Sequence variants of a minibinder against a Legionellaceae YheU family protein

The target is a YheU family protein from Legionellaceae: MIEIDSSLLSKAHLDSLISQIIAQKAAYDGADKRGIDEKKQQLLQQIQQGLSVIVYDAKDHFYDVISAEEFQKSCP

The starting minibinder is: NNPSGLPYAERSRNARRMALRAILKVLARILKAGDETGDTPGTIRFMTRVIGRTLERMDEREPQTLAEMERIAEAVLAELQ

This is the structural model for those sequences.
């Protein structure tokens, strides 16, 4: 997985990318718009705090947000 | 011996580091240009295409240096622009 440096993303680009990631994961849950917005704010706060990182999976070609600890474990 | 299913940019710590640097350089340019257009969904789609194509070419060419990886990323950006 390759980390996407969130500092390169404007607020609009970060918001759009996080919304896309959540929508891909939530498509199965039928979650309402309010629950999605709350999850988005939670992820944005975790990214700002350095607790989570945005990654791109080069094998399966998708974006994800994972904990910074989990990301370090996945590195060679 | 090639680890099954690992992209070239993940096969070693050094390759991963170089690929990340090369990709982030062109991403910064894409995102800056996208900010000026205001088409945020289109910018994200274009960024995704550039990343995917760049990684695909790294798998094909197995570049050994940062300069080679940067050249690949820049060529992909120019091709898709």
């Amino acid at each position: 997985m390759i980390e996407i440096d969130s500092s390169l993303l404007s607020k609009a680009h970060l918001d759009s990318l996080i919304s896309q990631i959540i929508a891909q994961k939530a498509a199965y849950d039928g979650a309402d718009k309010r629950g999605i917005d709350e999850k988005k704010q939670q992820l944005l706060q975790q990214i700002q705090q350095g607790l989570s990182v945005i990654v791109y999976d080069a094998k399966d070609h998708f974006y994800d947000v994972i904990s910074a600890e989990e990301f370090q474990k996945s590195c060679p | 011996n090639n680890p099954s299913g690992l992209p070239y940019a993940e096969r070693s710590r050094n390759a991963r580091r170089m690929a990340l640097r090369a990709i982030l350089k062109v991403l910064a340019r894409i995102l800056k240009a996208g900010d000026e257009t205001g088409d945020t969904p289109g910018t994200i789609r274009f960024m995704t295409r550039v990343i995917g194509r760049t990684l695909e070419r790294m798998d094909e060419r197995e570049p050994q240096t940062l300069a080679e990886m940067e050249r690949i990323a820049e060529a992909v950006l120019a091709e898709l622009q």

All structures and binding effects described here are computed, not measured.

Variant R16L gives a large loss in predicted affinity, and the starting design remains the parent. Binder Arg16, in helix 1, rests against target Phe71 and Cys75. The leucine variant cannot be placed reliably on the target, so its contacts offer no explanation.

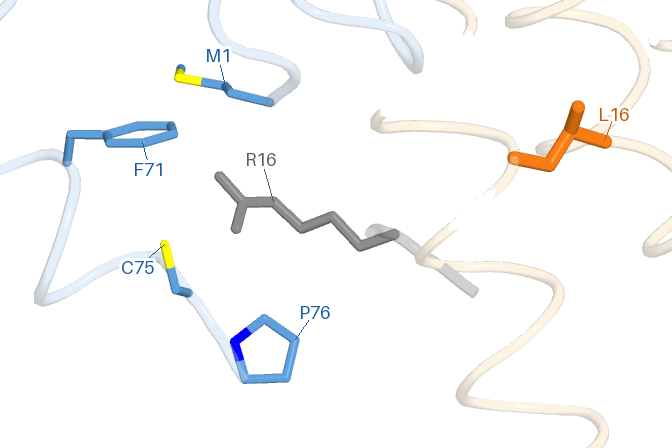
R16L is overlaid on the parent's pose near target Met1, Phe71, Cys75 and Pro76, with the old side chain gray, the new one orange and target residues blue. Throughout, dashed lines are the polar contacts of just the one model drawn; the text counts only contacts that most of the models share.

The predicted outcome for L24N is a gain over the parent. In helix 1, binder Leu24 lies against target Asp5 and Leu8. Asparagine keeps these contacts and adds hydrogen bonds to the backbone of target Glu3 and Asp5, suggesting that a small amide suits this loop's available backbone groups. Binder Leu20, Leu27 and Ala28 also pick up contacts with target Glu3, Ile4 and Leu8, respectively. L24N is carried forward.

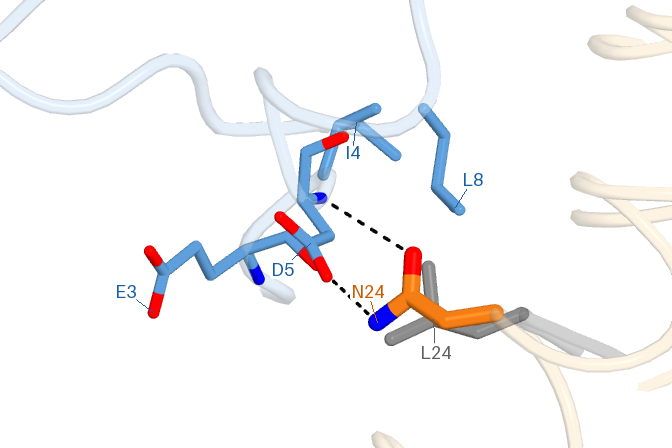
L24N is shown with target Glu3, Ile4, Asp5 and Leu8.

According to the model, T43N/I44F likely diminishes binding, and the parent stands. In helix 2, binder Asn43 hydrogen bonds to target His13, where threonine only packed. Binder Phe44 keeps isoleucine's contact with target Leu17 but loses Ser16. The ring may fit this target helix less well, although the two mutations are not separated.

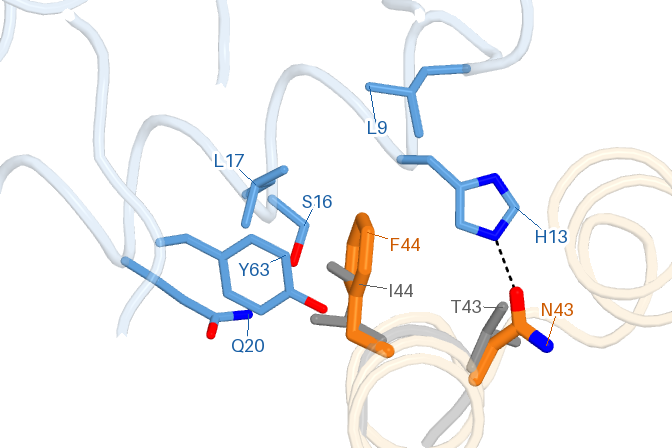
T43N/I44F is shown with target His13, Ser16, Leu17 and their neighbors.

L27F brings a large drop in predicted affinity and is not kept. Binder Leu27, in helix 1, touches target Ile4, while phenylalanine also reaches target Leu8 and Leu9. Binder Asp35 meanwhile loses its hydrogen bonds to target Ser10 and His13. The ring may disturb the seating of the helix despite touching more hydrophobic surface.

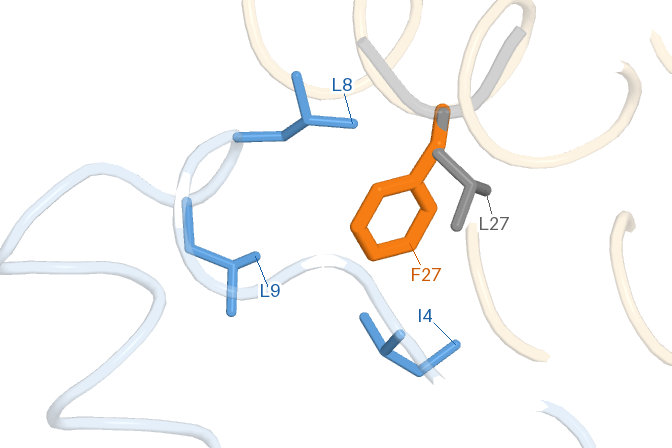
L27F is shown with target Ile4, Leu8 and Leu9.

Relative to the parent, the computed result for N24K/I44N is a loss, and neither mutation is retained. Binder Lys24 forms a salt bridge with target Asp5 but gives up asparagine's backbone hydrogen bonds. Binder Asn44 bonds to target Ser16 and the His13 backbone, replacing packing against target Ser16 and Leu17. The new polar contacts apparently do not repay what is lost, though either mutation could be responsible.

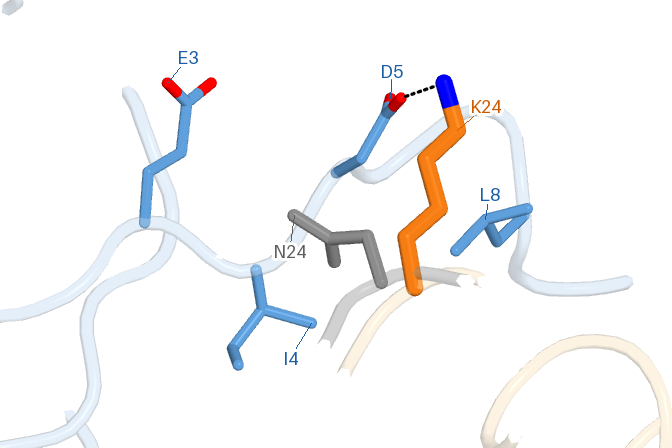
N24K is shown with target Glu3, Ile4, Asp5 and Leu8.

The model indicates that G5W likely has no effect on binding. Neither glycine nor tryptophan makes a lasting target contact from this binder loop position, so the added hydrophobic surface appears to go unused. The parent keeps glycine.

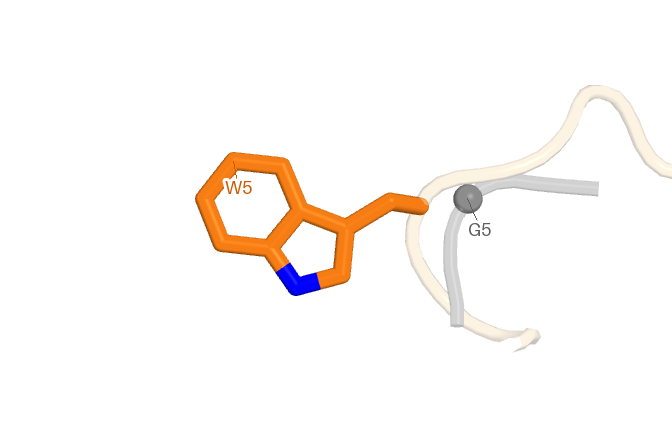
G5W is shown with no target residue close enough to draw.

Variant I44Y lowers predicted affinity sharply and is set aside. Binder Ile44 sits against target Ser16 and Leu17, whereas tyrosine leaves Ser16 and spans target Leu17, Gln20 and Tyr63. Together with the paired variants carrying phenylalanine or asparagine here, this suggests a preference for a compact aliphatic side chain.

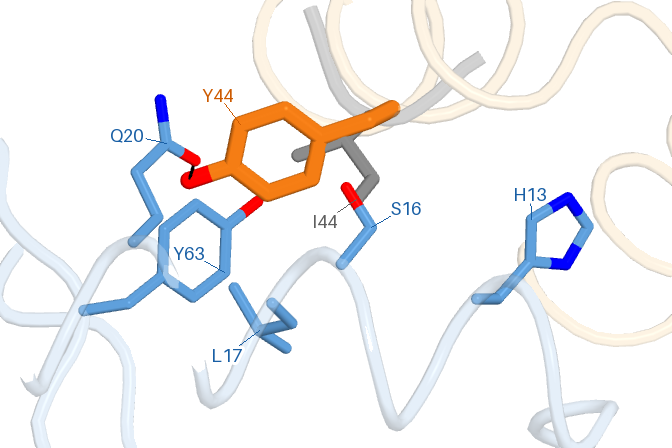
I44Y is shown with target His13, Ser16, Leu17, Gln20 and Tyr63.

For T40P/G52D, the modelled outcome against the parent is a gain. Both sites are in binder helix 2. Pro40 keeps threonine's contact with target His13 and adds target Ala12, and proline is generally tolerated near the start of a helix. Where glycine had no stable contact, binder Asp52 lies against target Tyr56 and hydrogen bonds to it and to target His61, both strand residues able to donate to a carboxylate. Elsewhere, binder Glu10 releases target Met1. Either mutation could supply the gain, and both enter the parent.

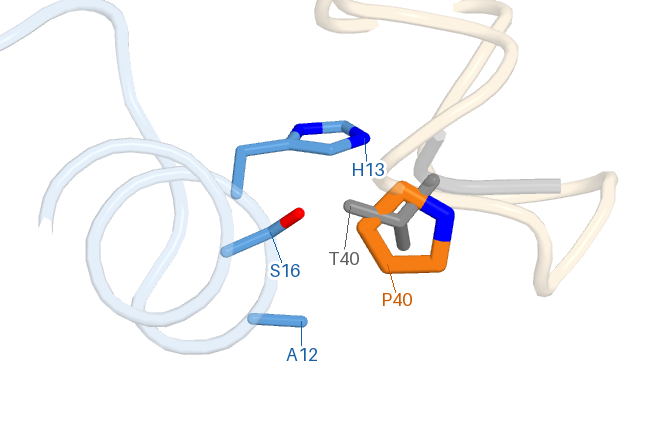
T40P is shown with target Ala12, His13 and Ser16.

By the model's account, T48F/I51Y likely weakens binding greatly, and the pair is dropped. In helix 2, binder Thr48 contacts target Tyr56 and Tyr63 and hydrogen bonds to the latter. Phenylalanine forfeits that bond while reaching target Ile4 and Leu17. Binder Tyr51 keeps isoleucine's contact with target Tyr56 and also reaches Ile4. Binder Ala28 and Asp35 lose contacts, so the added bulk may displace helix 1, but neither ring is tested alone.

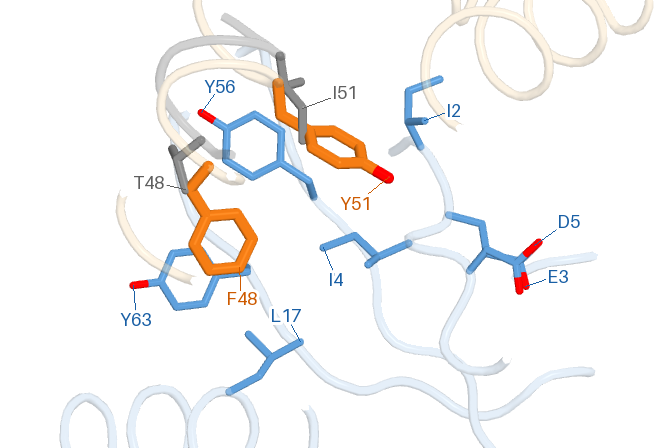
T48F/I51Y is shown with target Ile4, Leu17, Tyr56, Tyr63 and nearby residues.

L31R/P41A leaves predicted affinity at parity, and the parent is unchanged. In helix 1, binder Leu31 touches target Leu8, Leu9 and His13, and arginine exchanges Leu8 for target Ser10. Binder position 41, in helix 2, only grazes target Ser16 as either proline or alanine. Binder Asp35 again loses its hydrogen bonds, here without a net penalty.

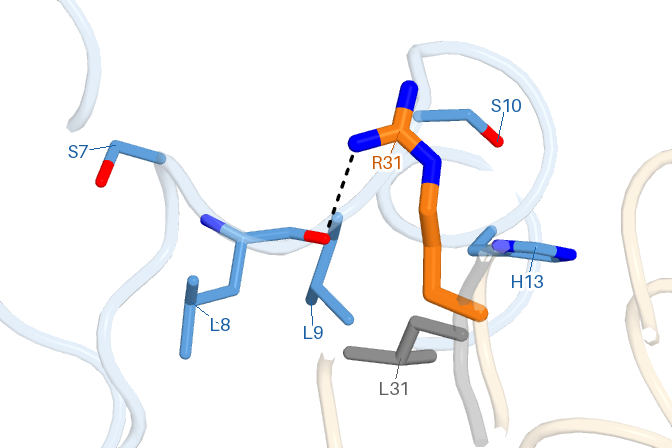
L31R is shown with target Ser7, Leu8, Leu9, Ser10 and His13.

The predicted outcome for D35S, compared with the parent, is a wash. Binder Asp35, in helix 1, hydrogen bonds to target Ser10 and His13, while serine scarcely reaches His13. These bonds therefore seem dispensable, and their loss alone is unlikely to explain L27F or T48F/I51Y. Aspartate stays.

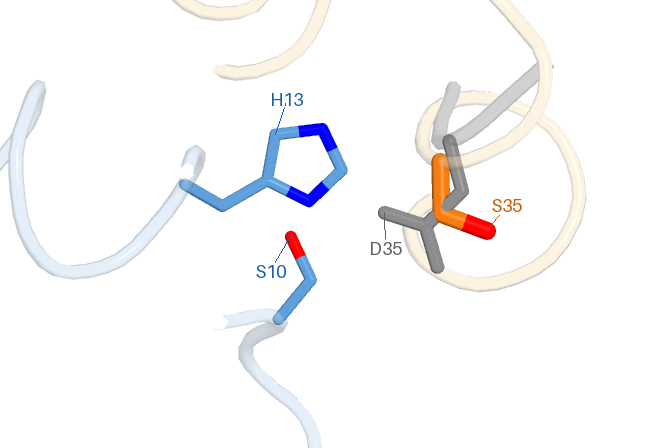
D35S is shown with target Ser10 and His13.

The model suggests that L20A/Q64E likely enhances binding, and this variant becomes the parent. Binder Leu20, in helix 1, rests on target Ile2, whereas alanine only brushes target Ile2 and Glu3. Binder loop position 64 has no persistent contact before or after. Binder Glu10 regains its packing and backbone hydrogen bond with target Met1, and binder Arg13 meets target Cys75. A smaller residue at position 20 may let this region settle, but a contribution from the added charge at 64 cannot be excluded.

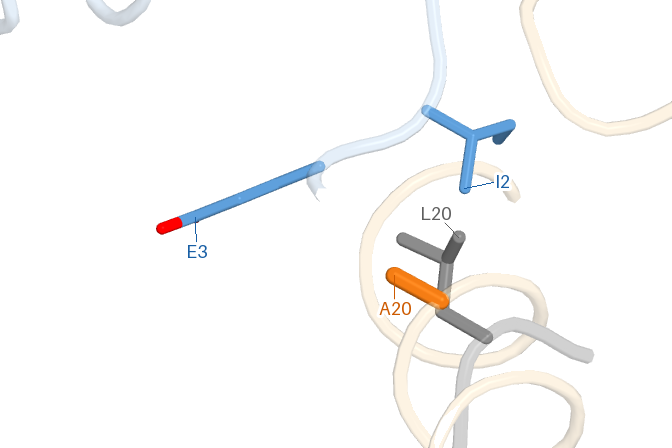
L20A is shown with target Ile2 and Glu3.

Variant A9I matches the parent in predicted affinity and is not adopted. Binder Ala9, in a loop, lightly touches target Ile2, while isoleucine packs against target Ile2 and Ala58. Binder Pro7 gains contacts too, but binder Arg16 loses its bond to the backbone of target Phe71, among other shifts. The gains and losses may cancel.

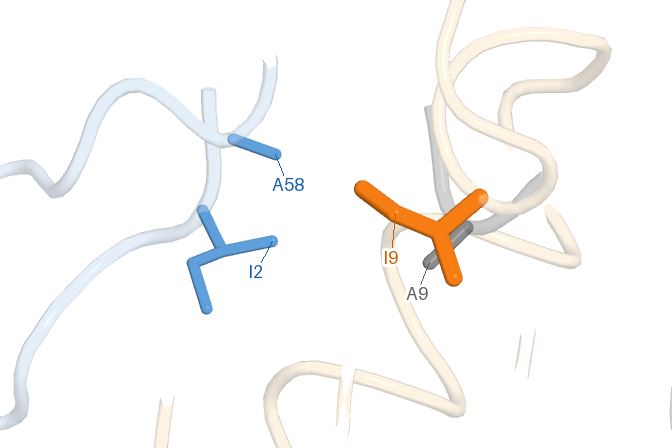
A9I is shown with target Ile2 and Ala58.

Against the parent, the computed outcome for A9E/L55H is even, and neither mutation is kept. Binder Glu9 finds no regular partner on the target. In helix 2, binder Leu55 contacts target Ile2, while histidine contacts target Ala58 instead. The contacts of binder Glu10 with target Met1 also disappear, suggesting that this edge tolerates rearrangement.

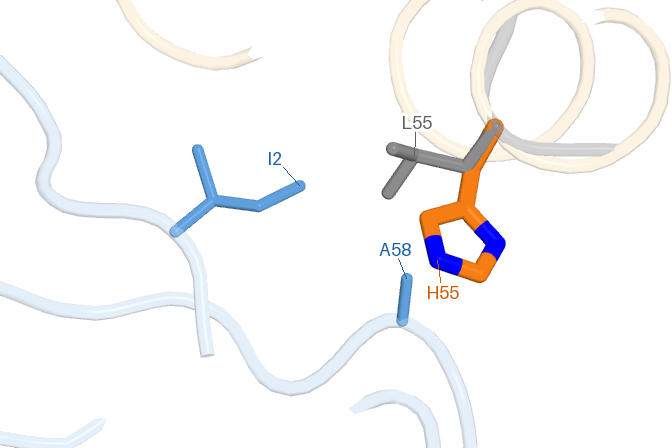
L55H is shown with target Ile2 and Ala58.

In the model, R13L/A19G likely makes no difference to binding, so the parent stands. In helix 1, binder Leu13 keeps arginine's contact with target Cys75 but cannot reproduce its hydrogen bond to the backbone of target Gln72. Binder Gly19 loses only alanine's marginal contact with target Ile2. Neither lost interaction appears essential.

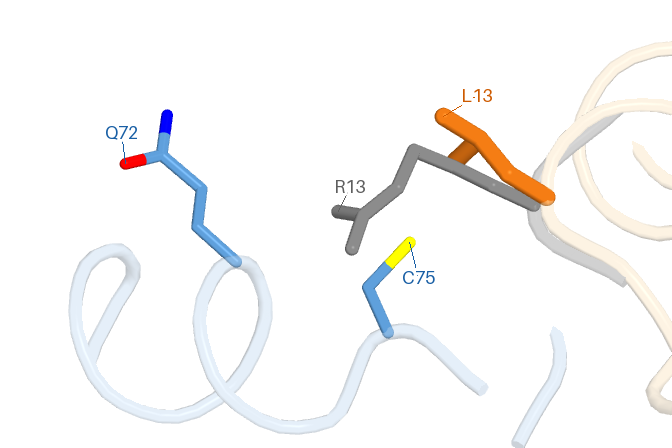
R13L is shown with target Gln72 and Cys75.

R13K yields parity in predicted affinity and is not carried forward. Binder Lys13 retains the positive charge and the contact with target Cys75, but not the bond to target Gln72. As with leucine, the aliphatic part of the side chain may be sufficient.

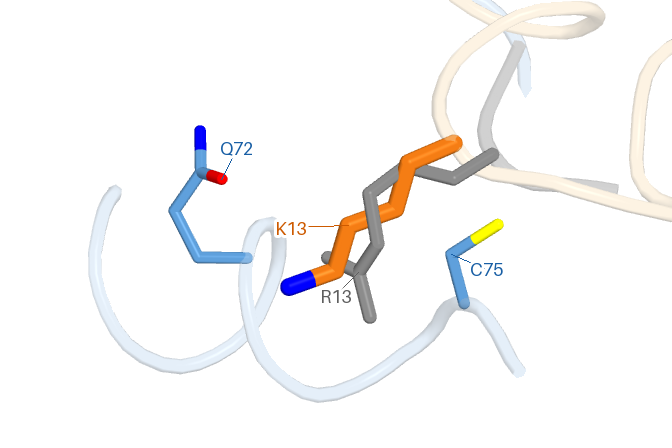
R13K is shown with target Gln72 and Cys75.

The modelled result for R16T/D52T is a wash, leaving the parent in place. Binder Arg16 packs against target Phe71 and Cys75 and hydrogen bonds to target Ser74 and the Phe71 backbone, whereas threonine merely skims target Met1 and Ile2. Binder Thr52 keeps a hydrogen bond to target Tyr56 but loses the one to His61. Arginine at 16 thus seems dispensable in this background, and the contacts do not explain the contrast with R16L.

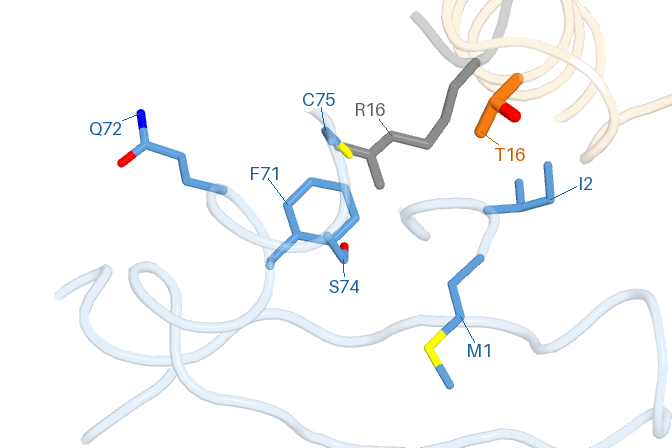
R16T is shown with target Met1, Ile2, Phe71, Gln72, Ser74 and Cys75.

Judging from the model, E10K/I51V likely leaves binding unchanged, and the pair is not retained. Lysine at binder loop position 10 loses glutamate's contacts with target Met1, again suggesting that they are optional. Binder Val51 still lies against target Tyr56, so a smaller branched side chain appears able to stand in for isoleucine.

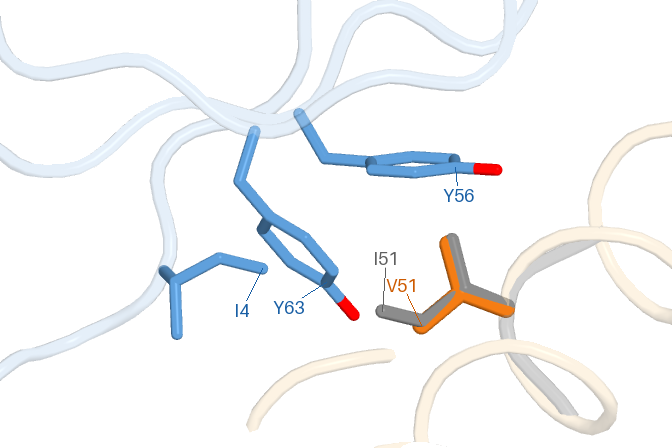
I51V is shown with target Ile4, Tyr56 and Tyr63.

The best design overall carries L20A/L24N/T40P/G52D/Q64E and ranks far above the start in predicted binding, with a confidently modelled interface. Its sequence is: NNPSGLPYAERSRNARRMAARAINKVLARILKAGDETGDPPGTIRFMTRVIDRTLERMDEREPETLAEMERIAEAVLAELQ

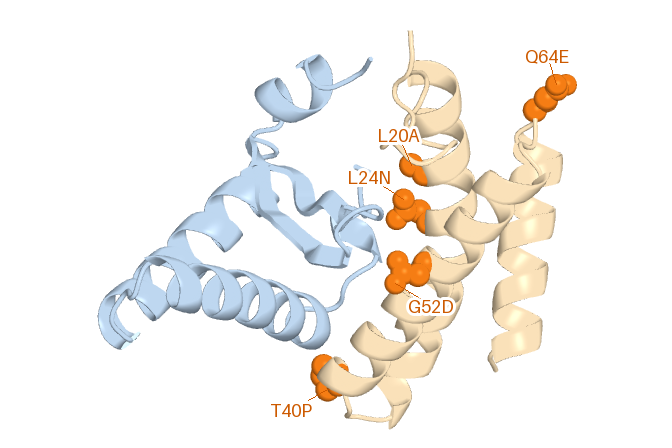
The final complex is shown with the target pale blue, the binder pale orange and the side chains that differ from the start as orange spheres.

For this target, the predictions favor two binder helices with modestly sized side chains at the center of the interface. On helix 1, Asn24 bonds to the backbone of target Glu3 and Asp5 and is the only gain traced to a single mutation, while binder Leu27, Ala28 and Leu31 cover target Ile4, Leu8 and Leu9. On helix 2, aliphatic Ile44 meets target Ser16 and Leu17, and binder Met47, Thr48 and Ile51 cover target Tyr56 and Tyr63. Binder Pro40, beside target His13, and Asp52, bonding to target Tyr56 and His61, are favored as a pair, as are binder Ala20 and Glu64.

The predictions tolerate the substitutions tried at binder positions 5, 9, 10, 13, 19, 31, 35, 41 and 55. They disfavor leucine at 16, the combination of lysine at 24 with asparagine at 44, and aromatic rings at 27, at 44, or at 48 and 51 together, even where those rings touch more of the target.